A binder to this site on a DUF2188 domain-containing protein from Pseudomonas must grip a largely polar surface. Basic and acidic side chains lie close together, exposed backbone groups need hydrogen-bond partners in place of water, and a loop tyrosine offers one of the few broad surfaces for nonpolar packing. All structures and binding effects described here are computed, not measured.

Target sequence: MDDYHLSPTYKGWGLKKEGAERTSKRAATKHELVSSLSDFFDGKTASVKIQKADATIEGERTYSRSADANRLRR

Starting binder sequence: DDYDDIELDALMGRDKDGKLVIKISIFFEGDEEALAAIIVEFSSLESAERFMEYVRNNLSEFKRLGKRIIDAGIKEVKIIIED

Computed backbone of the complex, before any changes:
């Protein structure tokens, strides 16, 4: 499972894989970047630590092929 | 030569001790690994936010600084900002 960090940058927000030096994806706003993650991780398993603007951790989201509990019925 | 081939990334985070840090990573265009980094520690969010704004508004100056750091053979510079 890939581990990522979603952090403030000088131009907005960035998603960076743990251990990488380059960001994987960028957006002007946190909402925009977070909203893109389900598509970005489609078919993959990843965990994302989401920072607040003060760099503290707001929370962690897990993306998985089988993580969506609503799909147990479909 | 020219500084147009230098790319910067600057991310705000906290270290293992909870200290507020901005890491500026300096890359040649297209490279996956940084050639150098500037790590700046802050005692307040206000100072870190002002610094981030300063980076945004003075990008060419930071690219020039990054090039000089690389040319000097320096891989990492650490700065502590107290206020």
């Amino acid at each position: 499972m890939d581990d990522y960090h979603l952090s403030p940058t000088y131009k907005g927000w960035g998603l960076k894989k743990e251990g990488a030096e380059r960001t994987s994806k960028r957006a002007a706003t946190k909402h925009e970047l977070v909203s893109s993650l389900s598509d970005f991780f489609d078919g993959k398993t990843a965990s994302v630590k989401i920072q607040k603007a003060d760099a503290t951790i707001e929370g962690e989201r897990t993306y998985s092929r089988s993580a969506d509990a609503n799909r147990l019925r479909r | 030569d020219d500084y147009d081939d230098i790319e910067l990334d600057a991310l705000m985070g906290r270290d293992k001790d909870g200290k507020l840090v901005i890491k500026i990573s300096i890359f040649f265009e297209g490279d996956e690994e940084a050639l150098a980094a500037i790590i700046v520690e802050f005692s307040s969010l206000e100072s870190a936010e002002r610094f981030m704004e300063y980076v945004r508004n003075n990008l060419s100056e930071f690219k020039r600084l990054g090039k000089r750091i690389i040319d000097a053979g320096i891989k990492e510079v650490k700065i502590i900002i107290e206020d």

The binder's first strand forms backbone hydrogen bonds with target P8 and Y10, and its helices also contact Y10. Its second strand and the following loop meet target E21 and R22. Each round edits the baseline, the best design so far.

## Round 1

The edits are D9E, L11Y, R14K and F27Y. Initially, D9 forms a salt bridge with target R26, L11 touches target T9, R14 contacts target D54, A55 and T56, and F27 lies against target E21 and R22.

The variant is predicted to bind more weakly and is dropped. Y11 spreads over more target surface, and E9 and Y27 add hydrogen bonds, but K14 reaches only target A55. Losing the arginine's contacts may outweigh those gains.

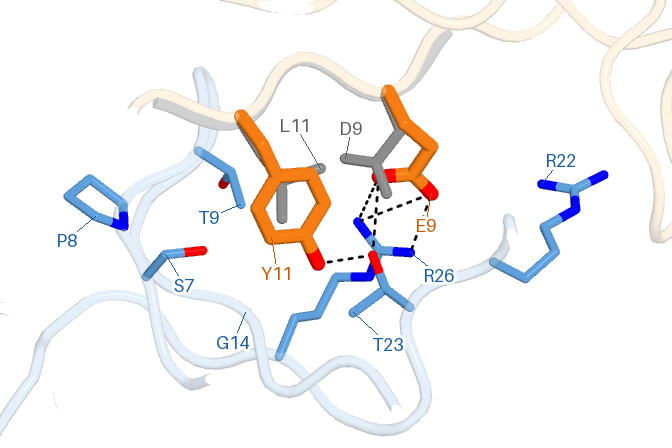
Binder edits L11Y and D9E, with old side chains gray and new ones orange, beside target residues in blue, including S7, T9, T23 and R26. The close-ups each come from a single predicted structure, whose polar contacts are dashed; the text goes by what most predictions agree on, which may be fewer bonds.

## Round 2

L11E, G13N, G30D and R56L come together. L11 rests on target T9, both glycines only graze the target, and R56 lies against target Y10 and hydrogen-bonds to its backbone.

This design is predicted to bind more tightly, and all four edits enter the baseline. E11 forms a salt bridge with target K16, N13 hydrogen-bonds to target S7, and L56 stays against Y10. Binder L8 gains a backbone hydrogen bond to target Y10, while binder E7 loses its salt bridge with target R22. The new charge pair plausibly helps, although no edit is isolated.

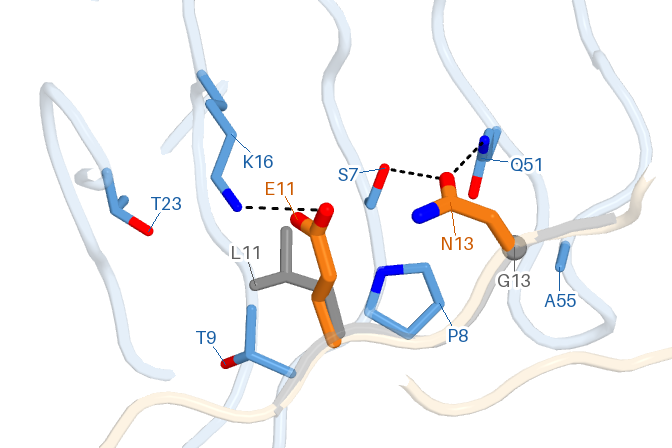
L11E and G13N beside target S7, T9 and K16.

## Round 3

D9E lengthens a first-strand acid that contacts target T23 and R26, while M52I alters a first-helix residue touching target T9 and Y10.

Predicted binding is weaker, so the baseline stands. E9 adds contacts, including a salt bridge with target R22, and I52 keeps methionine's partners, but binder V55 loses contact with Y10. Disturbed packing around the tyrosine may cost more than the added charge pair returns.

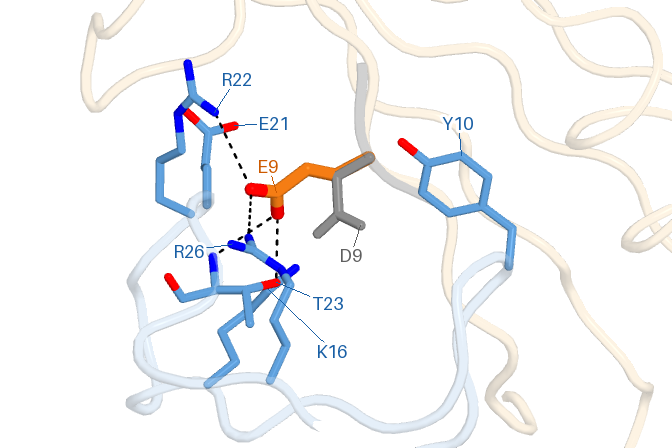
D9E beside target R22, T23 and R26.

## Round 4

E11Q replaces the salt-bridge partner of target K16, and F27Y adds a hydroxyl to the ring against target E21 and R22.

The pair is predicted to bind much more weakly and is discarded. Q11 hydrogen-bonds to target S7 and K16, and Y27 to the backbone of E21. A neutral amide probably substitutes poorly for a carboxylate beside lysine, though F27Y, also present in round 1, may contribute.

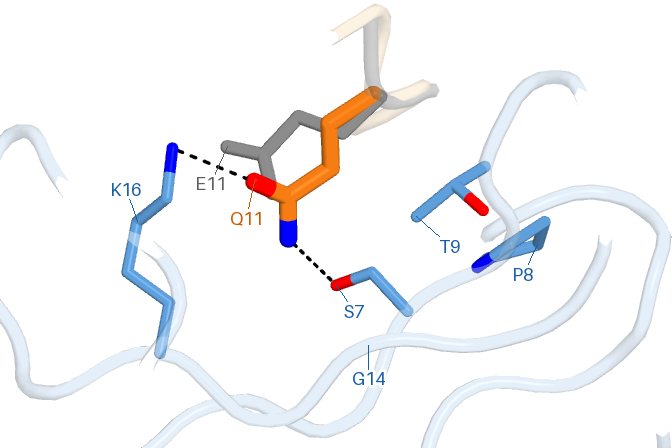
E11Q beside target S7, T9 and K16.

## Round 5

D1S changes the binder's first residue, which has no lasting target contact. N13L replaces a first-strand asparagine hydrogen-bonded to target S7.

The result is predicted to bind more tightly and becomes the baseline. L13 only brushes the target, but binder E11 now hydrogen-bonds to target H5 and S7, and binder M12 shifts its packing from target A55 to P8. Leucine may act indirectly, suiting the strand better and leaving S7 available to E11.

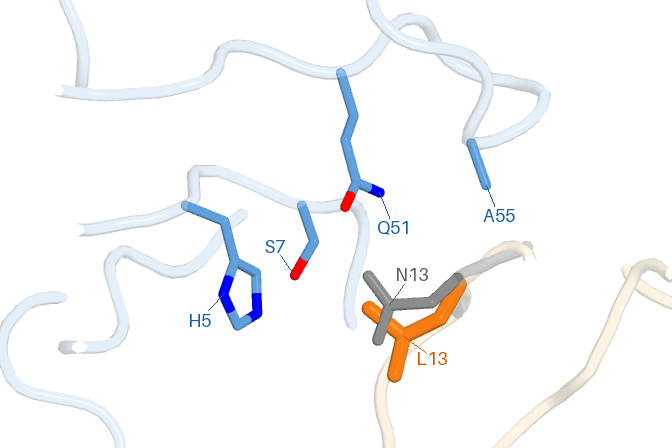
N13L beside target H5, S7, Q51 and A55.

## Round 6

M12W and L13Y place aromatic rings on the first strand. M12 touches target P8 and makes backbone hydrogen bonds with P8 and Q51, whereas L13 makes only glancing contact.

Binding is predicted to be far weaker, and neither edit is kept. The complex cannot be modelled reliably, so its contacts are unknown. The larger rings might obstruct the close approach that backbone pairing requires.

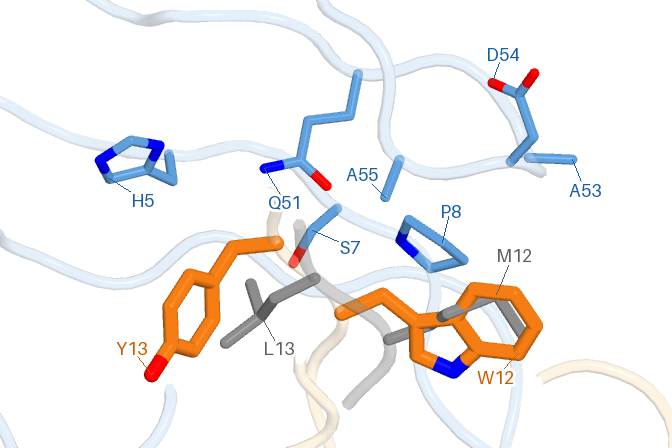
M12W and L13Y beside target S7, P8, Q51 and A55.

## Round 7

The next edits are D9A, at the acid engaging target T23 and R26, and F27L, at the ring covering target E21 and R22.

This variant is predicted to bind much more weakly and is set aside. No dependable binding geometry emerges. Alanine cannot form the salt bridge and leucine offers less flat surface than phenylalanine, so either could be responsible.

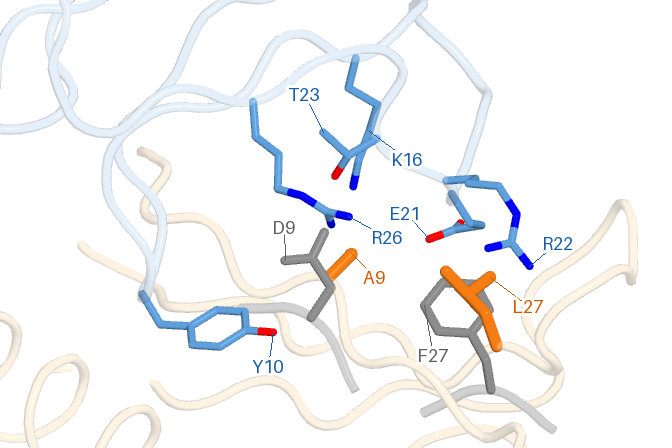
D9A and F27L beside target E21, R22, T23 and R26.

## Round 8

This round combines E11Y, M12W, D30Y and L59M. In the baseline, E11 engages target H5, S7 and K16, M12 pairs with target P8, D30 skims target R22, and second-helix L59 touches target Y10.

Much weaker binding is predicted, leaving the baseline unchanged. The variant has no reliable placement. Loss of the acid at position 11 and tryptophan at position 12 both recur from earlier unfavorable rounds, making them plausible causes.

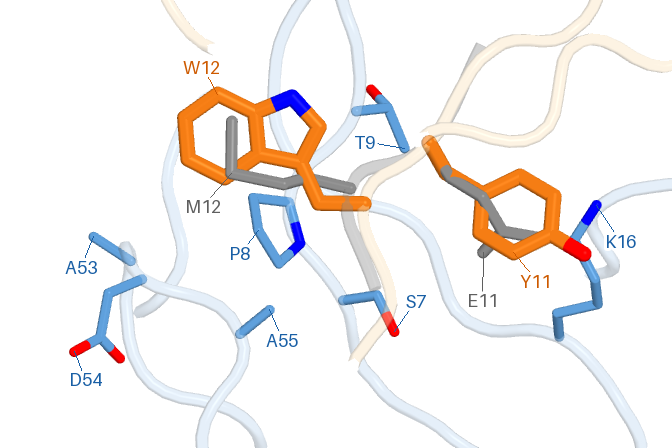
M12W and E11Y beside target S7, P8, K16 and A55.

## Round 9

L20F changes a second-strand residue at the fringe of target D54 and A55. L56F changes a first-helix residue resting on target Y10.

The design is predicted to bind far more weakly and is not retained. F20 reaches D54, F56 touches target Y10 and K11, and binder M12 shifts its packing from target P8 back to A55. That shift may matter, but the contacts do not clearly explain so large a loss.

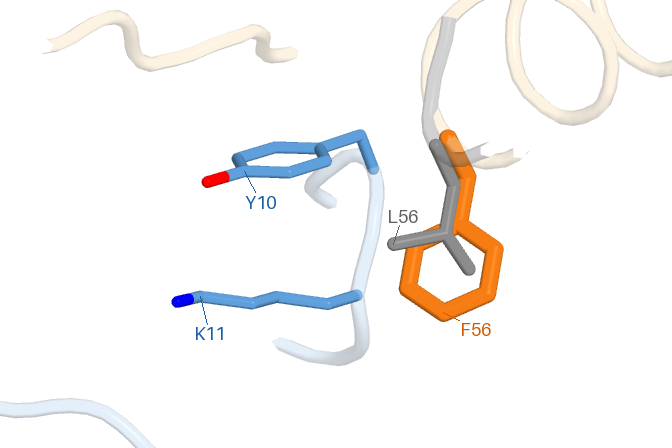
L56F beside target Y10 and K11.

## Round 10

A10R, M12E, L20M and E32L are made together. A10 and M12 pair with the backbone of target Y10 and P8, respectively, and touch their side chains. L20 and E32 are peripheral.

Predicted binding is much weaker, and the edits are dropped. No trustworthy complex is obtained. Putting charges at two closely packed strand positions probably carries a high cost in lost hydration.

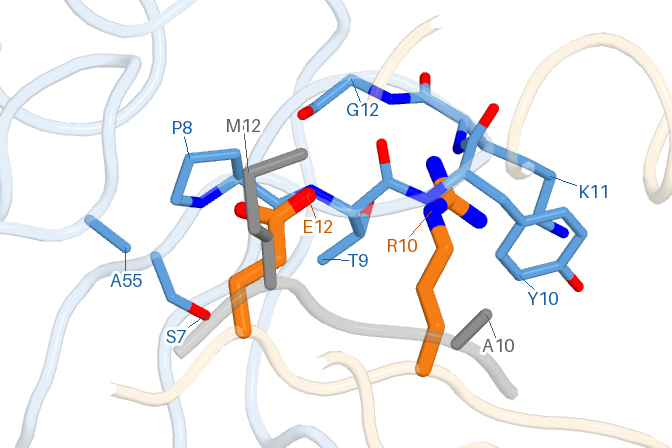
M12E and A10R, overlaid on the baseline's pose, beside target P8, T9, Y10 and A55.

## Round 11

A10F and M52R both alter the binder surface around target Y10, which A10 touches from the strand and M52 from the helix. M52 also contacts target T9.

The variant is predicted to bind much more weakly, so the baseline holds. Both new residues touch Y10, and R52 hydrogen-bonds to the backbone of T9. However, binder L8 loses its hydrogen bond to Y10, and binder E11 loses those to target H5 and S7, suggesting that the added bulk displaces the strand.

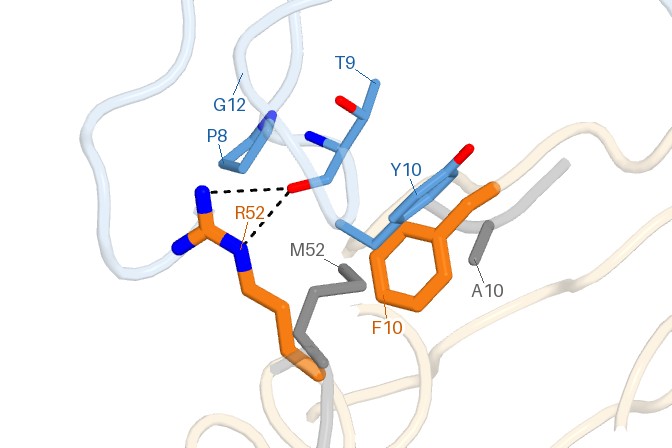
A10F and M52R beside target P8, T9 and Y10.

## Round 12

L13H replaces a leucine in light contact with the target, and M52E replaces the methionine against target T9 and Y10.

Together they are predicted to weaken binding greatly, and neither is kept. H13 remains marginal, and E52 touches only Y10. Binder E11 loses its hydrogen bond to target H5, and binder M12 loses its packing on target P8 and its bond to Q51. A carboxylate probably suits this packing position poorly, though histidine may share responsibility.

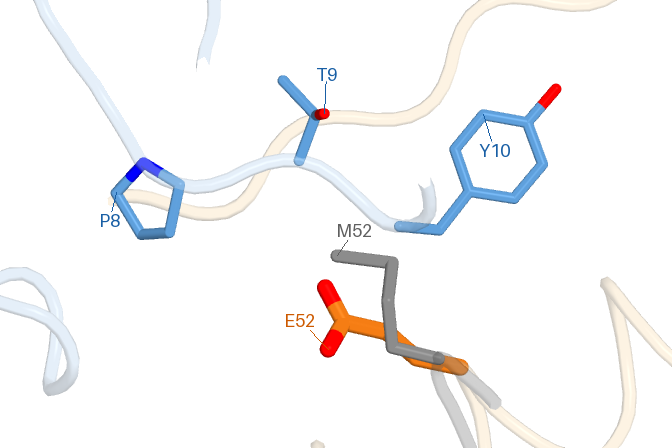
M52E beside target P8, T9 and Y10.

## Round 13

The loop edits E29K, D30I and E33S accompany L59I. E29 makes a backbone hydrogen bond with target R22, D30 and E33 graze target R22 and E21, respectively, and L59 contacts target Y10.

This combination is predicted to bind far more weakly and is discarded. Its position on the target is uncertain. Removing negative charge near R22 could hurt, as could altered branching beside Y10.

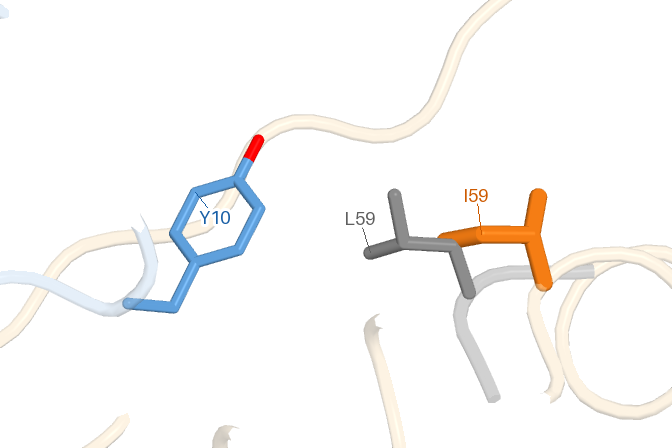
L59I, overlaid on the baseline's pose, beside target Y10.

## Round 14

E11Q neutralizes the partner of target H5, S7 and K16, while M12L changes the neighboring residue, which contacts target P8 and Q51.

The prediction is for much weaker binding, and the baseline stays. L12 preserves methionine's contacts and adds target A55. Q11 hydrogen-bonds to S7 and K16 but lacks the salt bridge and the bond to H5. With round 4, this points to the charge at position 11, although E11Q is never tested alone.

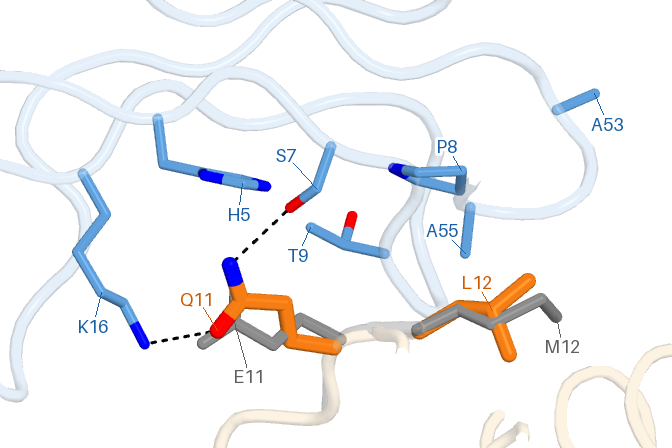
M12L and E11Q beside target H5, S7, P8 and K16.

## Round 15

D9K reverses the charge of the residue contacting target T23 and R26. L45W enlarges a first-helix residue touching target D54.

The design is predicted to bind much more weakly and is dropped. No reliable complex is available to interpret. Repulsion between lysine and R26 is a likely cause, and the effect of tryptophan cannot be separated from it.

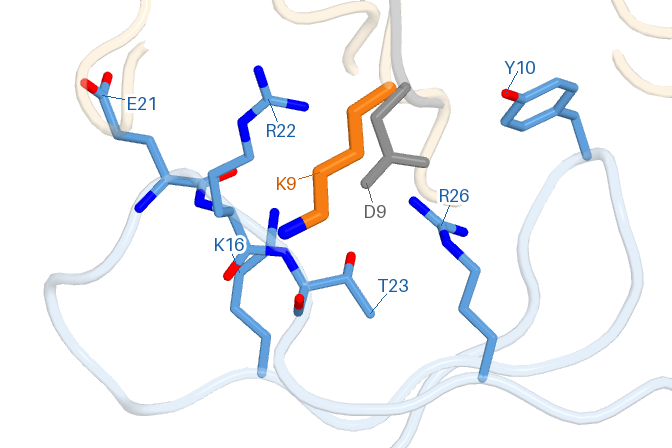
D9K, overlaid on the baseline's pose, beside target R22, T23 and R26.

## Round 16

L45V and L56K replace first-helix leucines that lie against target D54 and Y10, respectively.

Binding is predicted to be far weaker, so both leucines remain. V45 and K56 keep the same partners, while binder E11 loses its hydrogen bond to target H5. Reduced nonpolar coverage may contribute, but these modest contact changes leave the size of the loss unexplained.

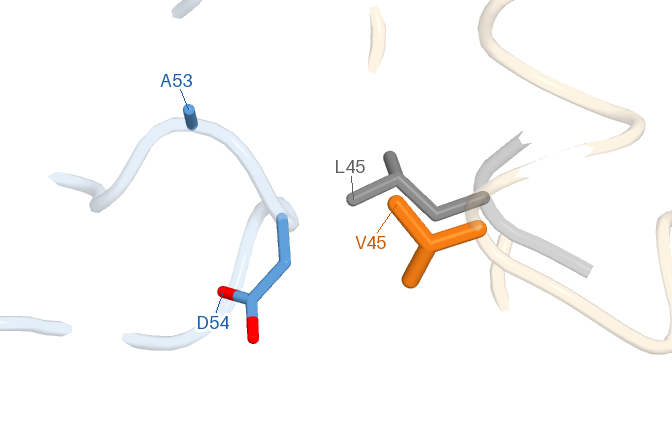
L45V beside target A53 and D54.

## Round 17

E7D shortens a first-strand acid that has no persistent target contact in the baseline. L45F puts a ring where leucine touches target D54.

The variant is predicted to bind more tightly, and both edits join the baseline. D7 forms a salt bridge with target R22, F45 covers target A53 and D54, and binder R14 gains a salt bridge with D54. Charge pairing and broader packing may both contribute.

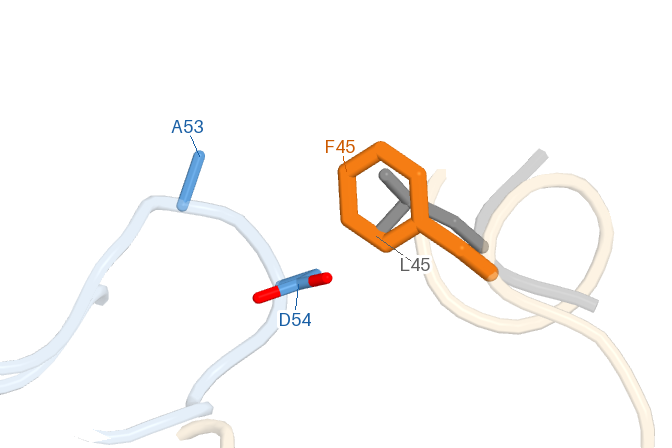
L45F beside target A53 and D54.

## Round 18

D31H changes a loop residue with a backbone hydrogen bond to target R22. F45Y adds a hydroxyl to the ring against target A53 and D54.

Predicted binding is essentially unchanged, and the baseline is retained. H31 and Y45 reproduce the earlier contacts, probably because the first relies on backbone atoms and the second keeps the aromatic ring.

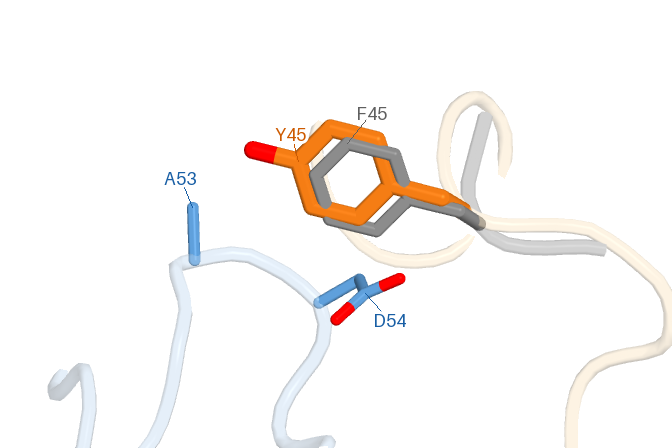
F45Y beside target A53 and D54.

## The resulting design and what the target favors

The best design comes from round 17 and is predicted to bind much more tightly than the start. It carries D1S, E7D, L11E, G13L, G30D, L45F and R56L.

Final binder sequence: SDYDDIDLDAEMLRDKDGKLVIKISIFFEDDEEALAAIIVEFSSFESAERFMEYVLNNLSEFKRLGKRIIDAGIKEVKIIIED

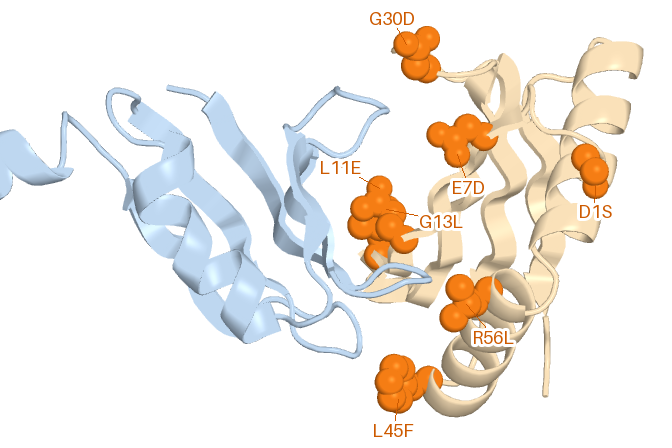
The final complex, with the target pale blue, the binder pale orange and side chains that differ from the start as orange spheres.

Because every round combines edits, preferences at single positions are inferences. The predictions favor a first strand that hydrogen-bonds to target P8 and Y10 through the backbone of binder L8, A10 and M12. The alternating positions carry acids: D7 for target R22, D9 for target T23 and R26, and E11 for target H5, S7 and K16. Alanine is favored at binder position 10, methionine at 12, leucine at 13, and arginine at 14, facing target D54.

Around this strand, the predictions favor nonpolar packing, with binder M52, L56 and L59 against target Y10, F27 against target E21 and R22, and phenylalanine or tyrosine at position 45 against target A53 and D54. They argue against removing the acids at binder positions 9 and 11, placing bulky or charged residues at 10 and 12, and introducing charge around target Y10. Extra contacts are a poor guide to predicted binding when they come at the expense of the strand's existing hydrogen bonds and salt bridges.